Scientist: The surface this minibinder covers is a patch of strands and adjoining loops on a copper-binding protein from Marinobacter.

The target sequence is: MKIRHVFLTTALGLSLMSGLGFAQGTASSAAEPAKEQSEASIQSTGTVVATDPAKNKVTLDHEPIPELGWPRMKMPFSVAPEVDLESFSKGDKVVFSLSPAEGGHKITRIAKE

The starting binder is: QSYREMKRAFLEFARENGLDPRDRKVEIAKYLALNYLYMYGFEEEIFERILREMEGVEEEVKNLARRIWRYVRRRLQQ

Here is the predicted structure of the unmutated complex.
């Protein structure tokens, strides 16, 4: 006569697996970088104060530019050579795009509103 | 003169005066001073007139821009 002891001790171990294994790494979700690297050109609006088409320069009374932390200012910009500044006059309301350049920021696109 | 030379002179000015180049007011004053120097050269009267007309910029920032403008102009003339 042989001893058959079935000591199935772990049938209730289910509660162990659900209860205690919870050092779940919600910490891993904190490893996500908060910053995006790529920046698009900055678009803003303003009014033409002056143009110098021969030198590819324009001075704008521009609205605040939050992406740069700029308040409303009268700021001179270089303009990309493909822009036709001769078509703009003092007082024109414009939408424009800025990109970083040697002279600080350059206007790459400008259009009457 | 090149904008790079003007930036170098600005950084020297900031260091000598204990200014943080990343401070928002310092950065705005730098752009005002350097962009007007780059675009209009040494025409102080033009720069001064336009600063006086800028209502959206604090007087502290305008005064700093004037100091940077004069310093950088002096360094470019050497």
């Amino acid at each position: 006569m042989k001893i058959r002891h079935v000591f199935l001790t772990t049938a209730l171990g289910l509660s162990l697996m659900s209860g205690l294994g919870f050092a779940q790494g919600t910490a891993s979700s904190a490893a996500e970088p908060a910053k995006e690297q790529s920046e698009a050109s900055i678009q803003s609006t303003g009014t033409v104060v002056a143009t110098d088409p021969a030198k590819n320069k324009v001075t704008l009374d521009h609205e605040p530019i939050p992406e740069l932390g700029w308040p409303r200012m009268k700021m001179p910009f270089s303009v990309a050579p493909e822009v036709d500044l001769e078509s703009f006059s003092k007082g024109d309301k414009v939408v424009f795009s800025l990109s970083p350049a040697e002279g600080g920021h350059k206007i790459t696109r400008i259009a009457k509103e | 003169q090149s904008y790079r030379e003007m930036k170098r002179a600005f950084l020297e000015f900031a260091r000598e005066n204990g200014l943080d180049p990343r401070d928002r007011k310092v950065e705005i004053a730098k752009y005002l001073a350097l962009n007007y120097l780059y675009m209009y050269g040494f025409e102080e009267e033009i720069f001064e007139r336009i600063l006086r007309e800028m209502e959206g910029v604090e007087e502290e920032v305008k005064n700093l821009a004037r100091r940077i403008w004069r310093y950088v102009r002096r360094r470019l003339q050497q």

How do the two meet?

Colleague: All the structures and binding outcomes here are computed, not measured. The binder's second helix lies along the target from Pro71 to Ser78, a stretch that includes Met73, Lys74, Met75 and Pro76. Its first helix touches the target loop at Gly103 and Gly104, while its third helix and the following loop reach Met73 and Lys74.

Scientist: Would the mutation M39W be a step backward for this binder?

Colleague: No, the prediction is more like standing still. In the binder's second helix, Met39 rests against target Lys57, Pro76, Phe77 and Ser78, and its backbone hydrogen-bonds to Lys57. Tryptophan loses that bond and the Phe77 contact, but binder Tyr40 gains a hydrogen bond to Lys57, which may compensate. The starting sequence remains the working design.

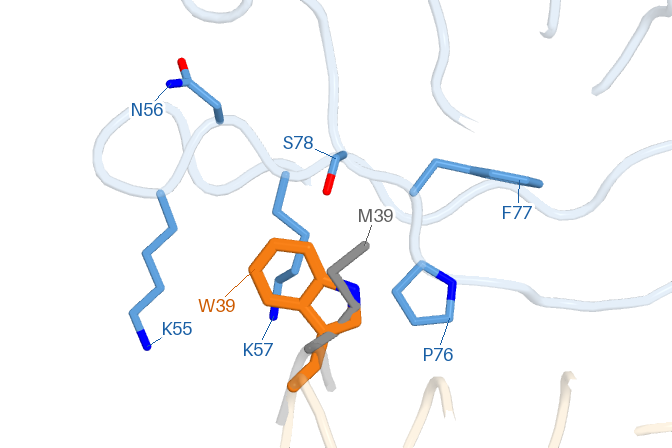
M39W beside target Lys57, Pro76, Phe77 and Ser78, with the old side chain gray, the new one orange and target residues blue. Dashes in these pictures mark polar contacts in a single prediction; the description keeps to bonds found in a majority of the models.

Scientist: Should I expect M39D with G56S to leave binding intact, or change it?

Colleague: Expect a change for the worse. Binder Asp39 forms a salt bridge with target Lys57 but gives up methionine's contacts with Pro76, Phe77 and Ser78. Ser56, in a binder loop, meets target Arg72, which glycine only grazes. The charge pair probably cannot repay the lost packing, though either mutation could contribute.

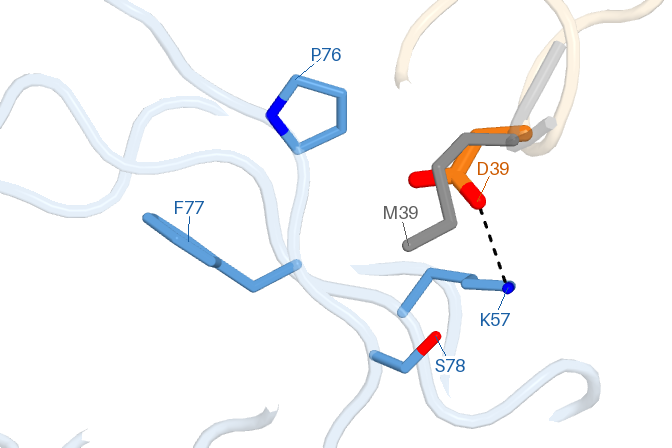
M39D with target Lys57, Pro76, Phe77 and Ser78.

Scientist: In what direction, if any, would N35K with E53V move binding?

Colleague: Steeply downward, in the prediction. In the working design, Asn35 lies against target Met75 and Pro76, and Glu53, on the third helix, pairs with target Lys74. The variant has no reliable placement on the target. Removing that salt bridge and putting a long, charged side chain beside nonpolar residues could both hurt.

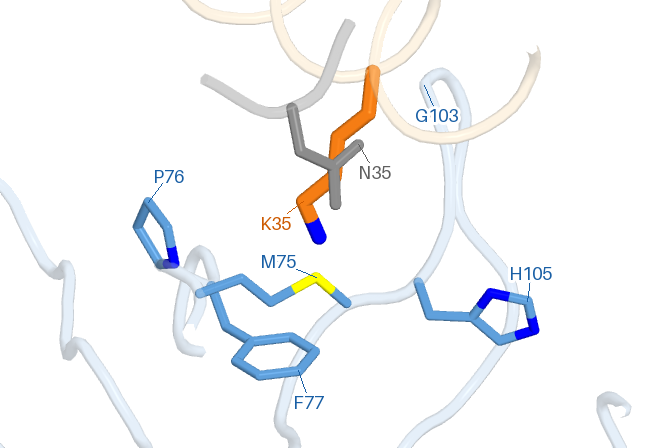
N35K near target Met75, Pro76 and Phe77.

Scientist: M39D with M54A: keep or toss, binding-wise?

Colleague: Toss; predicted binding worsens greatly, and the bound arrangement is uncertain. Met54 reaches from a binder loop to target Met73 and Lys74, probably too far for alanine. Shortening both methionines would strip nonpolar packing from two separate parts of the interface.

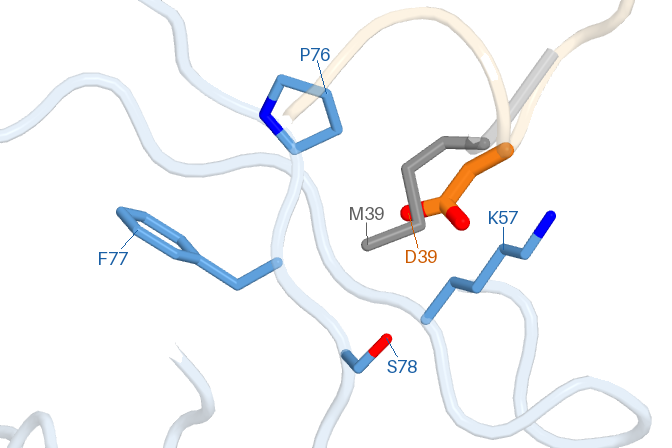
M39D, overlaid on the working design's pose, with target Lys57, Pro76, Phe77 and Ser78.

Scientist: Could L32F with Y36N give the binder a tighter hold?

Colleague: No, the modelled hold is much looser. Along the second helix, binder Leu32 nestles against target Met73 and Met75, while binder Tyr36 covers target Pro76 and hydrogen-bonds to the Lys74 backbone. With no dependable structure for the variant, I can only infer that phenylalanine crowds the methionines or that asparagine falls short of the backbone.

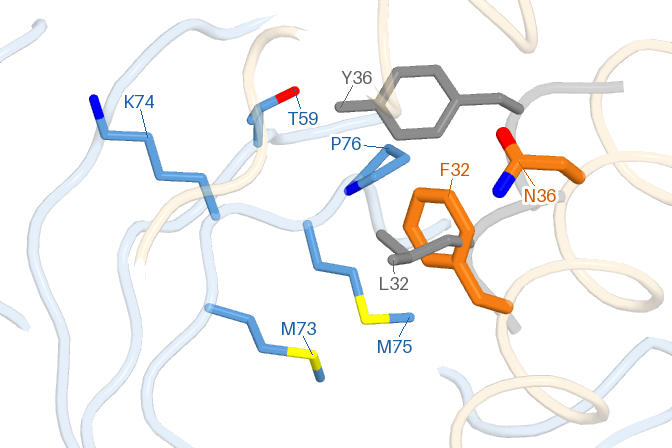
L32F and Y36N with target Met73, Lys74, Met75 and Pro76.

Scientist: Is the variant with Y3H and I28F a stronger or weaker binder than the working design?

Colleague: Far weaker, as computed, with no convincing fit. Binder Tyr3 lies on target Gly103 and Gly104, where the lack of side chains lets a ring approach the backbone. Binder Ile28 meets target Pro71 and Met73. Histidine offers a smaller, more polar ring, and phenylalanine may be too bulky, but their effects cannot be separated.

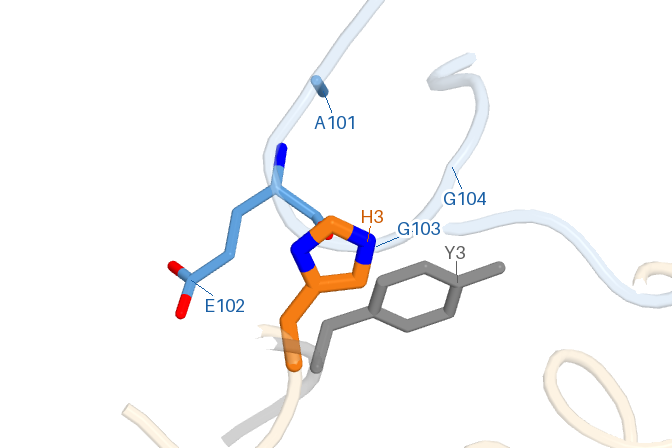
Y3H, overlaid on the working design's pose, beside target Glu102, Gly103 and Gly104.

Scientist: Would Y40F with M54V be a step backward?

Colleague: Yes, predicted binding worsens sharply. Binder Tyr40 touches target Pro76 and hydrogen-bonds to Thr59, and phenylalanine lacks the hydroxyl for that bond. Valine at binder position 54 has less reach toward target Met73 and Lys74. Either loss might matter, but the variant's own contacts are too uncertain to say.

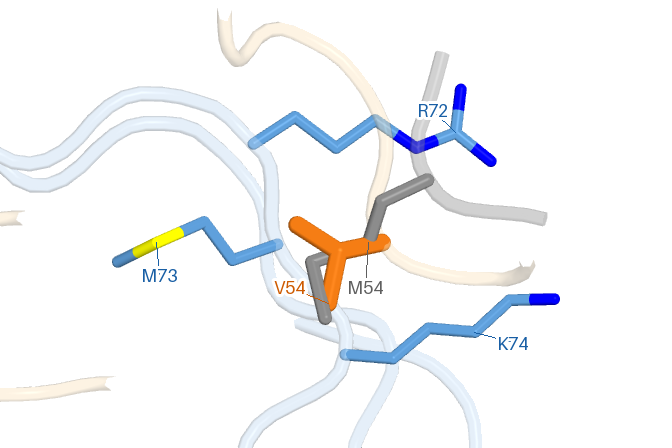
M54V beside target Arg72, Met73 and Lys74.

Scientist: Should I expect Y36F alone to leave binding intact, or change it?

Colleague: Change it for the worse, the prediction says. The ring still covers target Pro76, but without the hydroxyl it makes no hydrogen bond to the Lys74 backbone. Binder Glu53 also loses its salt bridge, binder Asn35 leaves target Pro76, and binder Tyr31 leaves target His105. That hydrogen bond seems to help seat the surrounding interface.

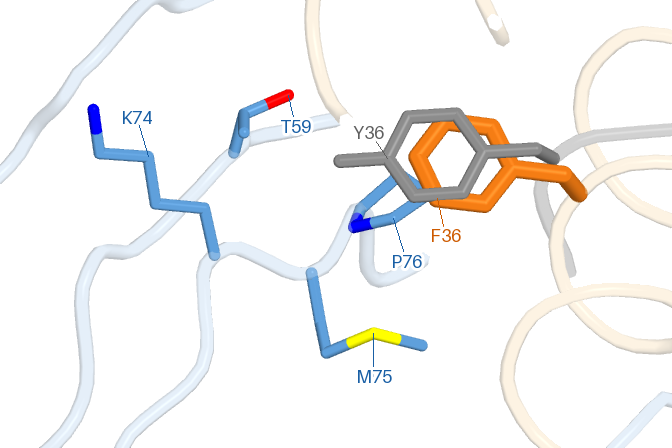
Y36F with target Thr59, Lys74, Met75 and Pro76.

Scientist: Which way, if any, would R24E move binding?

Colleague: Neither way; modelled binding stays about where it is. Arg24, early in the binder's second helix, touches target Gly69, while glutamate hardly reaches it. Tolerating a reversed charge suggests that this peripheral contact contributes little. The working design keeps its arginine.

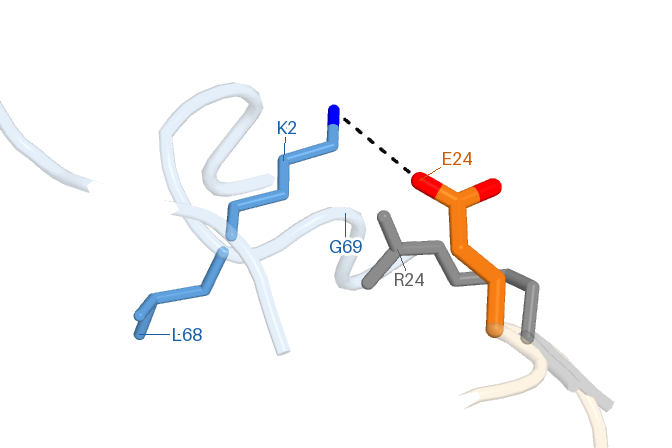
R24E near target Leu68 and Gly69.

Scientist: I28L: keep or toss?

Colleague: Toss; computed binding worsens. Binder Leu28 retains the contacts with target Pro71 and Met73 and adds Trp70, so the contacts alone don't explain it. Isoleucine branches closer to the backbone than leucine does, and that shape may suit this spot better.

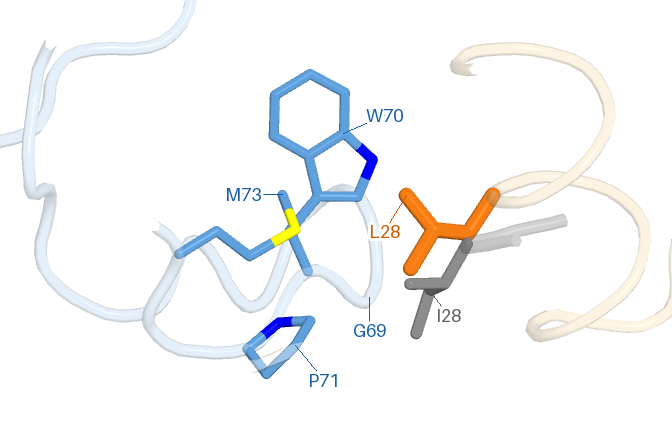
I28L with target Trp70, Pro71 and Met73.

Scientist: Could I28M with E53D tighten the hold on the target?

Colleague: No, a much looser hold is predicted, without a trustworthy bound structure. Methionine puts a flexible, unbranched chain next to target Pro71. Aspartate keeps the negative charge of binder Glu53 but is one carbon shorter, and may struggle to reach target Lys74. Even conservative mutations can alter important geometry.

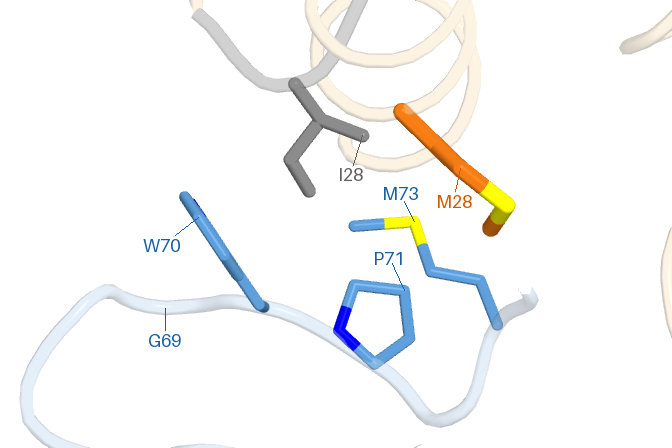
I28M beside target Trp70, Pro71 and Met73.

Scientist: Is the L32R variant stronger or weaker than the working design?

Colleague: Much weaker in the prediction, and its position on the target is unresolved. Binder Leu32 gives target Met73 and Met75 a hydrophobic partner. Arginine would probably have to shed water and bury its charge against those methionines, which offer no countercharge.

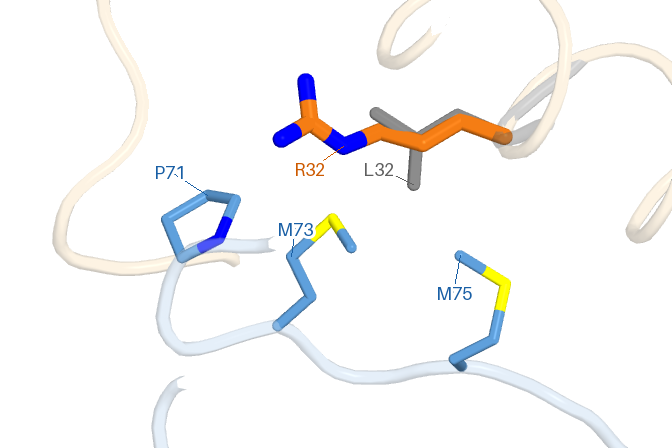
L32R, overlaid on the working design's pose, with target Pro71, Met73 and Met75.

Scientist: Would Y36W be a step backward for this binder?

Colleague: No, a predicted step forward. Tryptophan can donate a hydrogen bond from its ring NH, and binder Trp36 preserves the bond to the target's Lys74 backbone. It still covers Pro76 and now reaches Thr59 and Met75, although binder Tyr31 loses touch with target His105. Broader packing with the bond intact likely explains the gain. Y36W joins the working design.

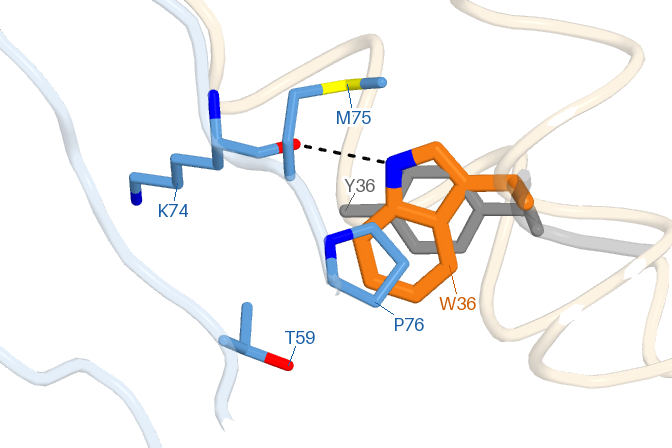
Y36W with target Thr59, Lys74, Met75 and Pro76.

Scientist: Should I expect Y38T to leave that design's binding intact, or change it?

Colleague: Expect a large change for the worse. In the working design, Tyr38 on the second helix leans on target Gly103. The variant cannot be placed with confidence, but threonine is probably too short to stand in for the ring against that loop.

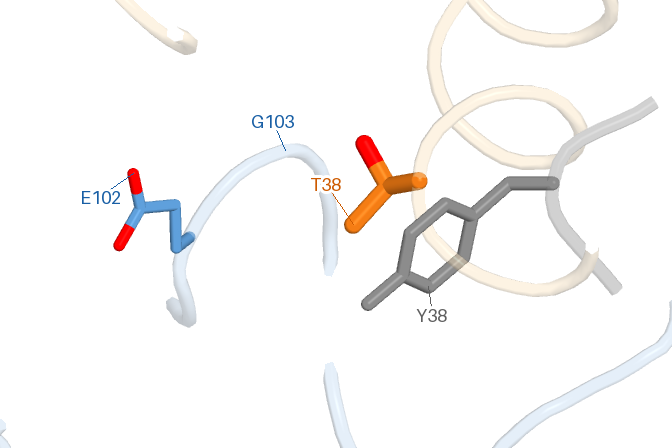
Y38T beside target Glu102 and Gly103.

Scientist: In what direction, if any, would Y38Q move binding?

Colleague: Far downward, as modelled. Glutamine is longer than threonine, yet it only brushes target Gly103. Together, these variants suggest that the broad, flat ring of binder Tyr38 supplies something smaller polar side chains cannot.

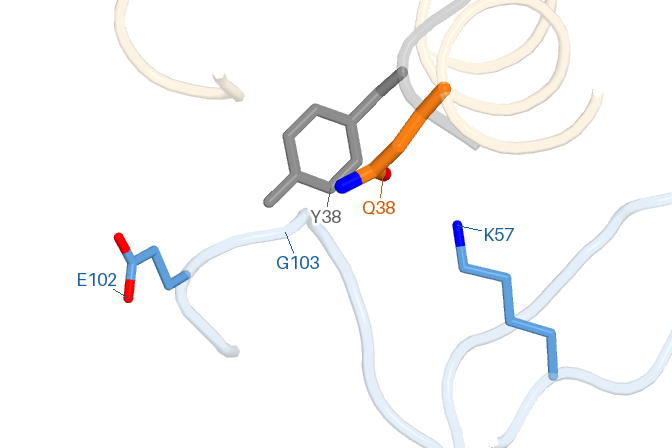
Y38Q with target Lys57, Glu102 and Gly103.

Scientist: I28V with Y31D: keep or toss, binding-wise?

Colleague: Keep; predicted binding improves. Binder Val28 preserves isoleucine's early branching and its contact with target Pro71. A helical turn away, Tyr31 in the working design lies against target Trp70, Met73 and Met75. Aspartate gives up the methionines but stays against Trp70 and hydrogen-bonds to it, plausibly at the ring NH. Neither mutation is tested alone, so the credit belongs to the pair, and both carry forward.

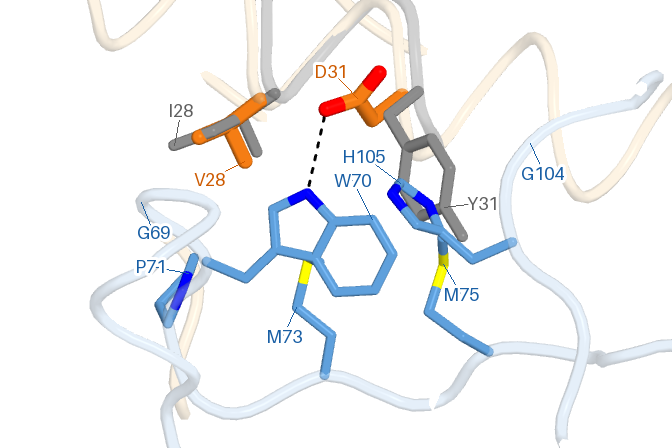
I28V and Y31D with target Trp70, Pro71, Met73 and Met75.

Scientist: Could I50A give the binder a tighter hold?

Colleague: Yes, the computed hold is tighter. Ile50, in the binder's third helix, only skims target Lys74, and alanine makes no consistent target contact, so the contacts don't account for the gain. Less bulk might let neighboring side chains settle better. I50A enters the working design.

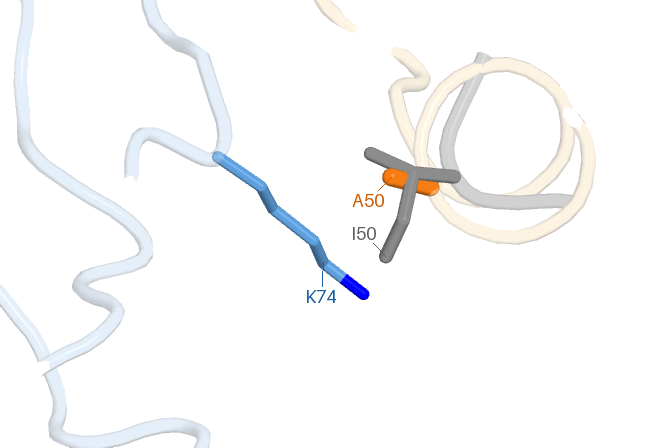
I50A near target Lys74.

Scientist: Is the E53K variant a stronger or weaker binder than the working design?

Colleague: It is predicted to be far weaker. Binder Lys53 still touches target Lys74 and makes a backbone hydrogen bond to it, but glutamate's salt bridge is gone, and binder Met54 loses contact with target Met73. Replacing an attractive pair with two positive charges is the likely cause.

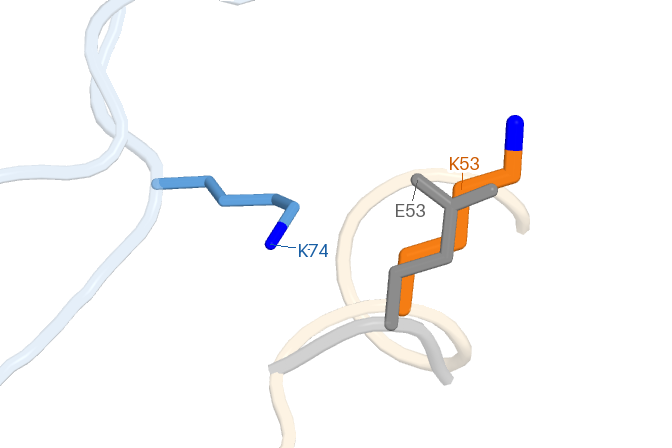
E53K beside target Lys74.

Scientist: Would W36F be a step backward?

Colleague: Yes, modelled binding worsens greatly. In the working design, Trp36 contacts target Thr59, Lys74 and Pro76 and hydrogen-bonds to the Lys74 backbone. Phenylalanine retains only Pro76. As with Y36F, an aromatic ring without a hydrogen-bond donor seems to serve this position poorly, so tryptophan stays.

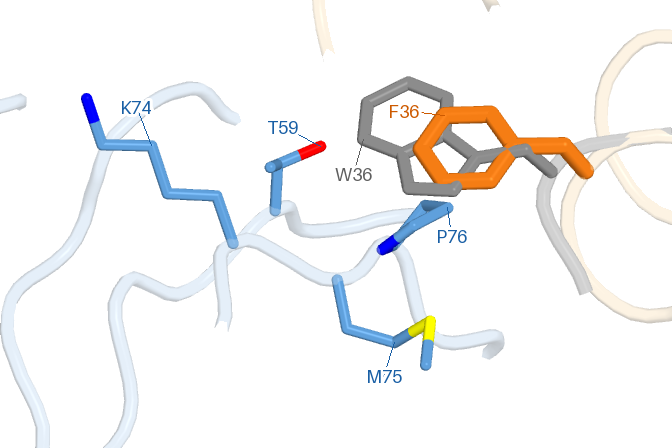
W36F with target Thr59, Lys74, Met75 and Pro76.

Scientist: Which design comes out best overall?

Colleague: The one carrying I28V, Y31D, Y36W and I50A. It is predicted to bind far better than the starting design, and its interface is modelled with confidence.

Its sequence is: QSYREMKRAFLEFARENGLDPRDRKVEVAKDLALNWLYMYGFEEEIFERALREMEGVEEEVKNLARRIWRYVRRRLQQ

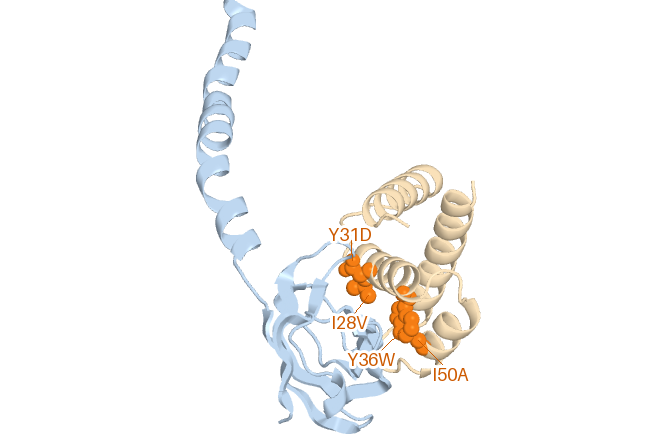
The whole final complex, with the target pale blue, the binder pale orange and the side chains changed by I28V, Y31D, Y36W and I50A as orange spheres.

Scientist: So what does this target want from a binder?

Colleague: The predictions favor nonpolar packing along the target strand from Met73 to Ser78, secured by well-placed polar bonds. At binder position 36, they favor a large ring that can donate a hydrogen bond to the target's Lys74 backbone, with tryptophan ahead of tyrosine and phenylalanine behind both. Binder Glu53 supplies the negative partner for that same lysine. Binder Leu32, Met54 and Val57 gather around target Met73, while binder Asn35, Met39 and Tyr40 cover target Pro76. Position 39 accommodates either methionine or tryptophan.

Against the target's loops, the favored binder lays Tyr3 and Tyr38 by Gly103, and combines a compact Val28 at Pro71 with a hydrogen-bonding Asp31 at Trp70. Just off the interface, alanine is preferred to isoleucine at binder position 50.

The predictions argue against positive charge at binder positions 32 and 53, losing the donor at 36, trading the ring at 38 for a smaller polar group, and leucine at 28. Shortening Met39 or Met54 also looks costly, though that evidence, like the evidence for positions 3, 35 and 40, comes only from paired mutations.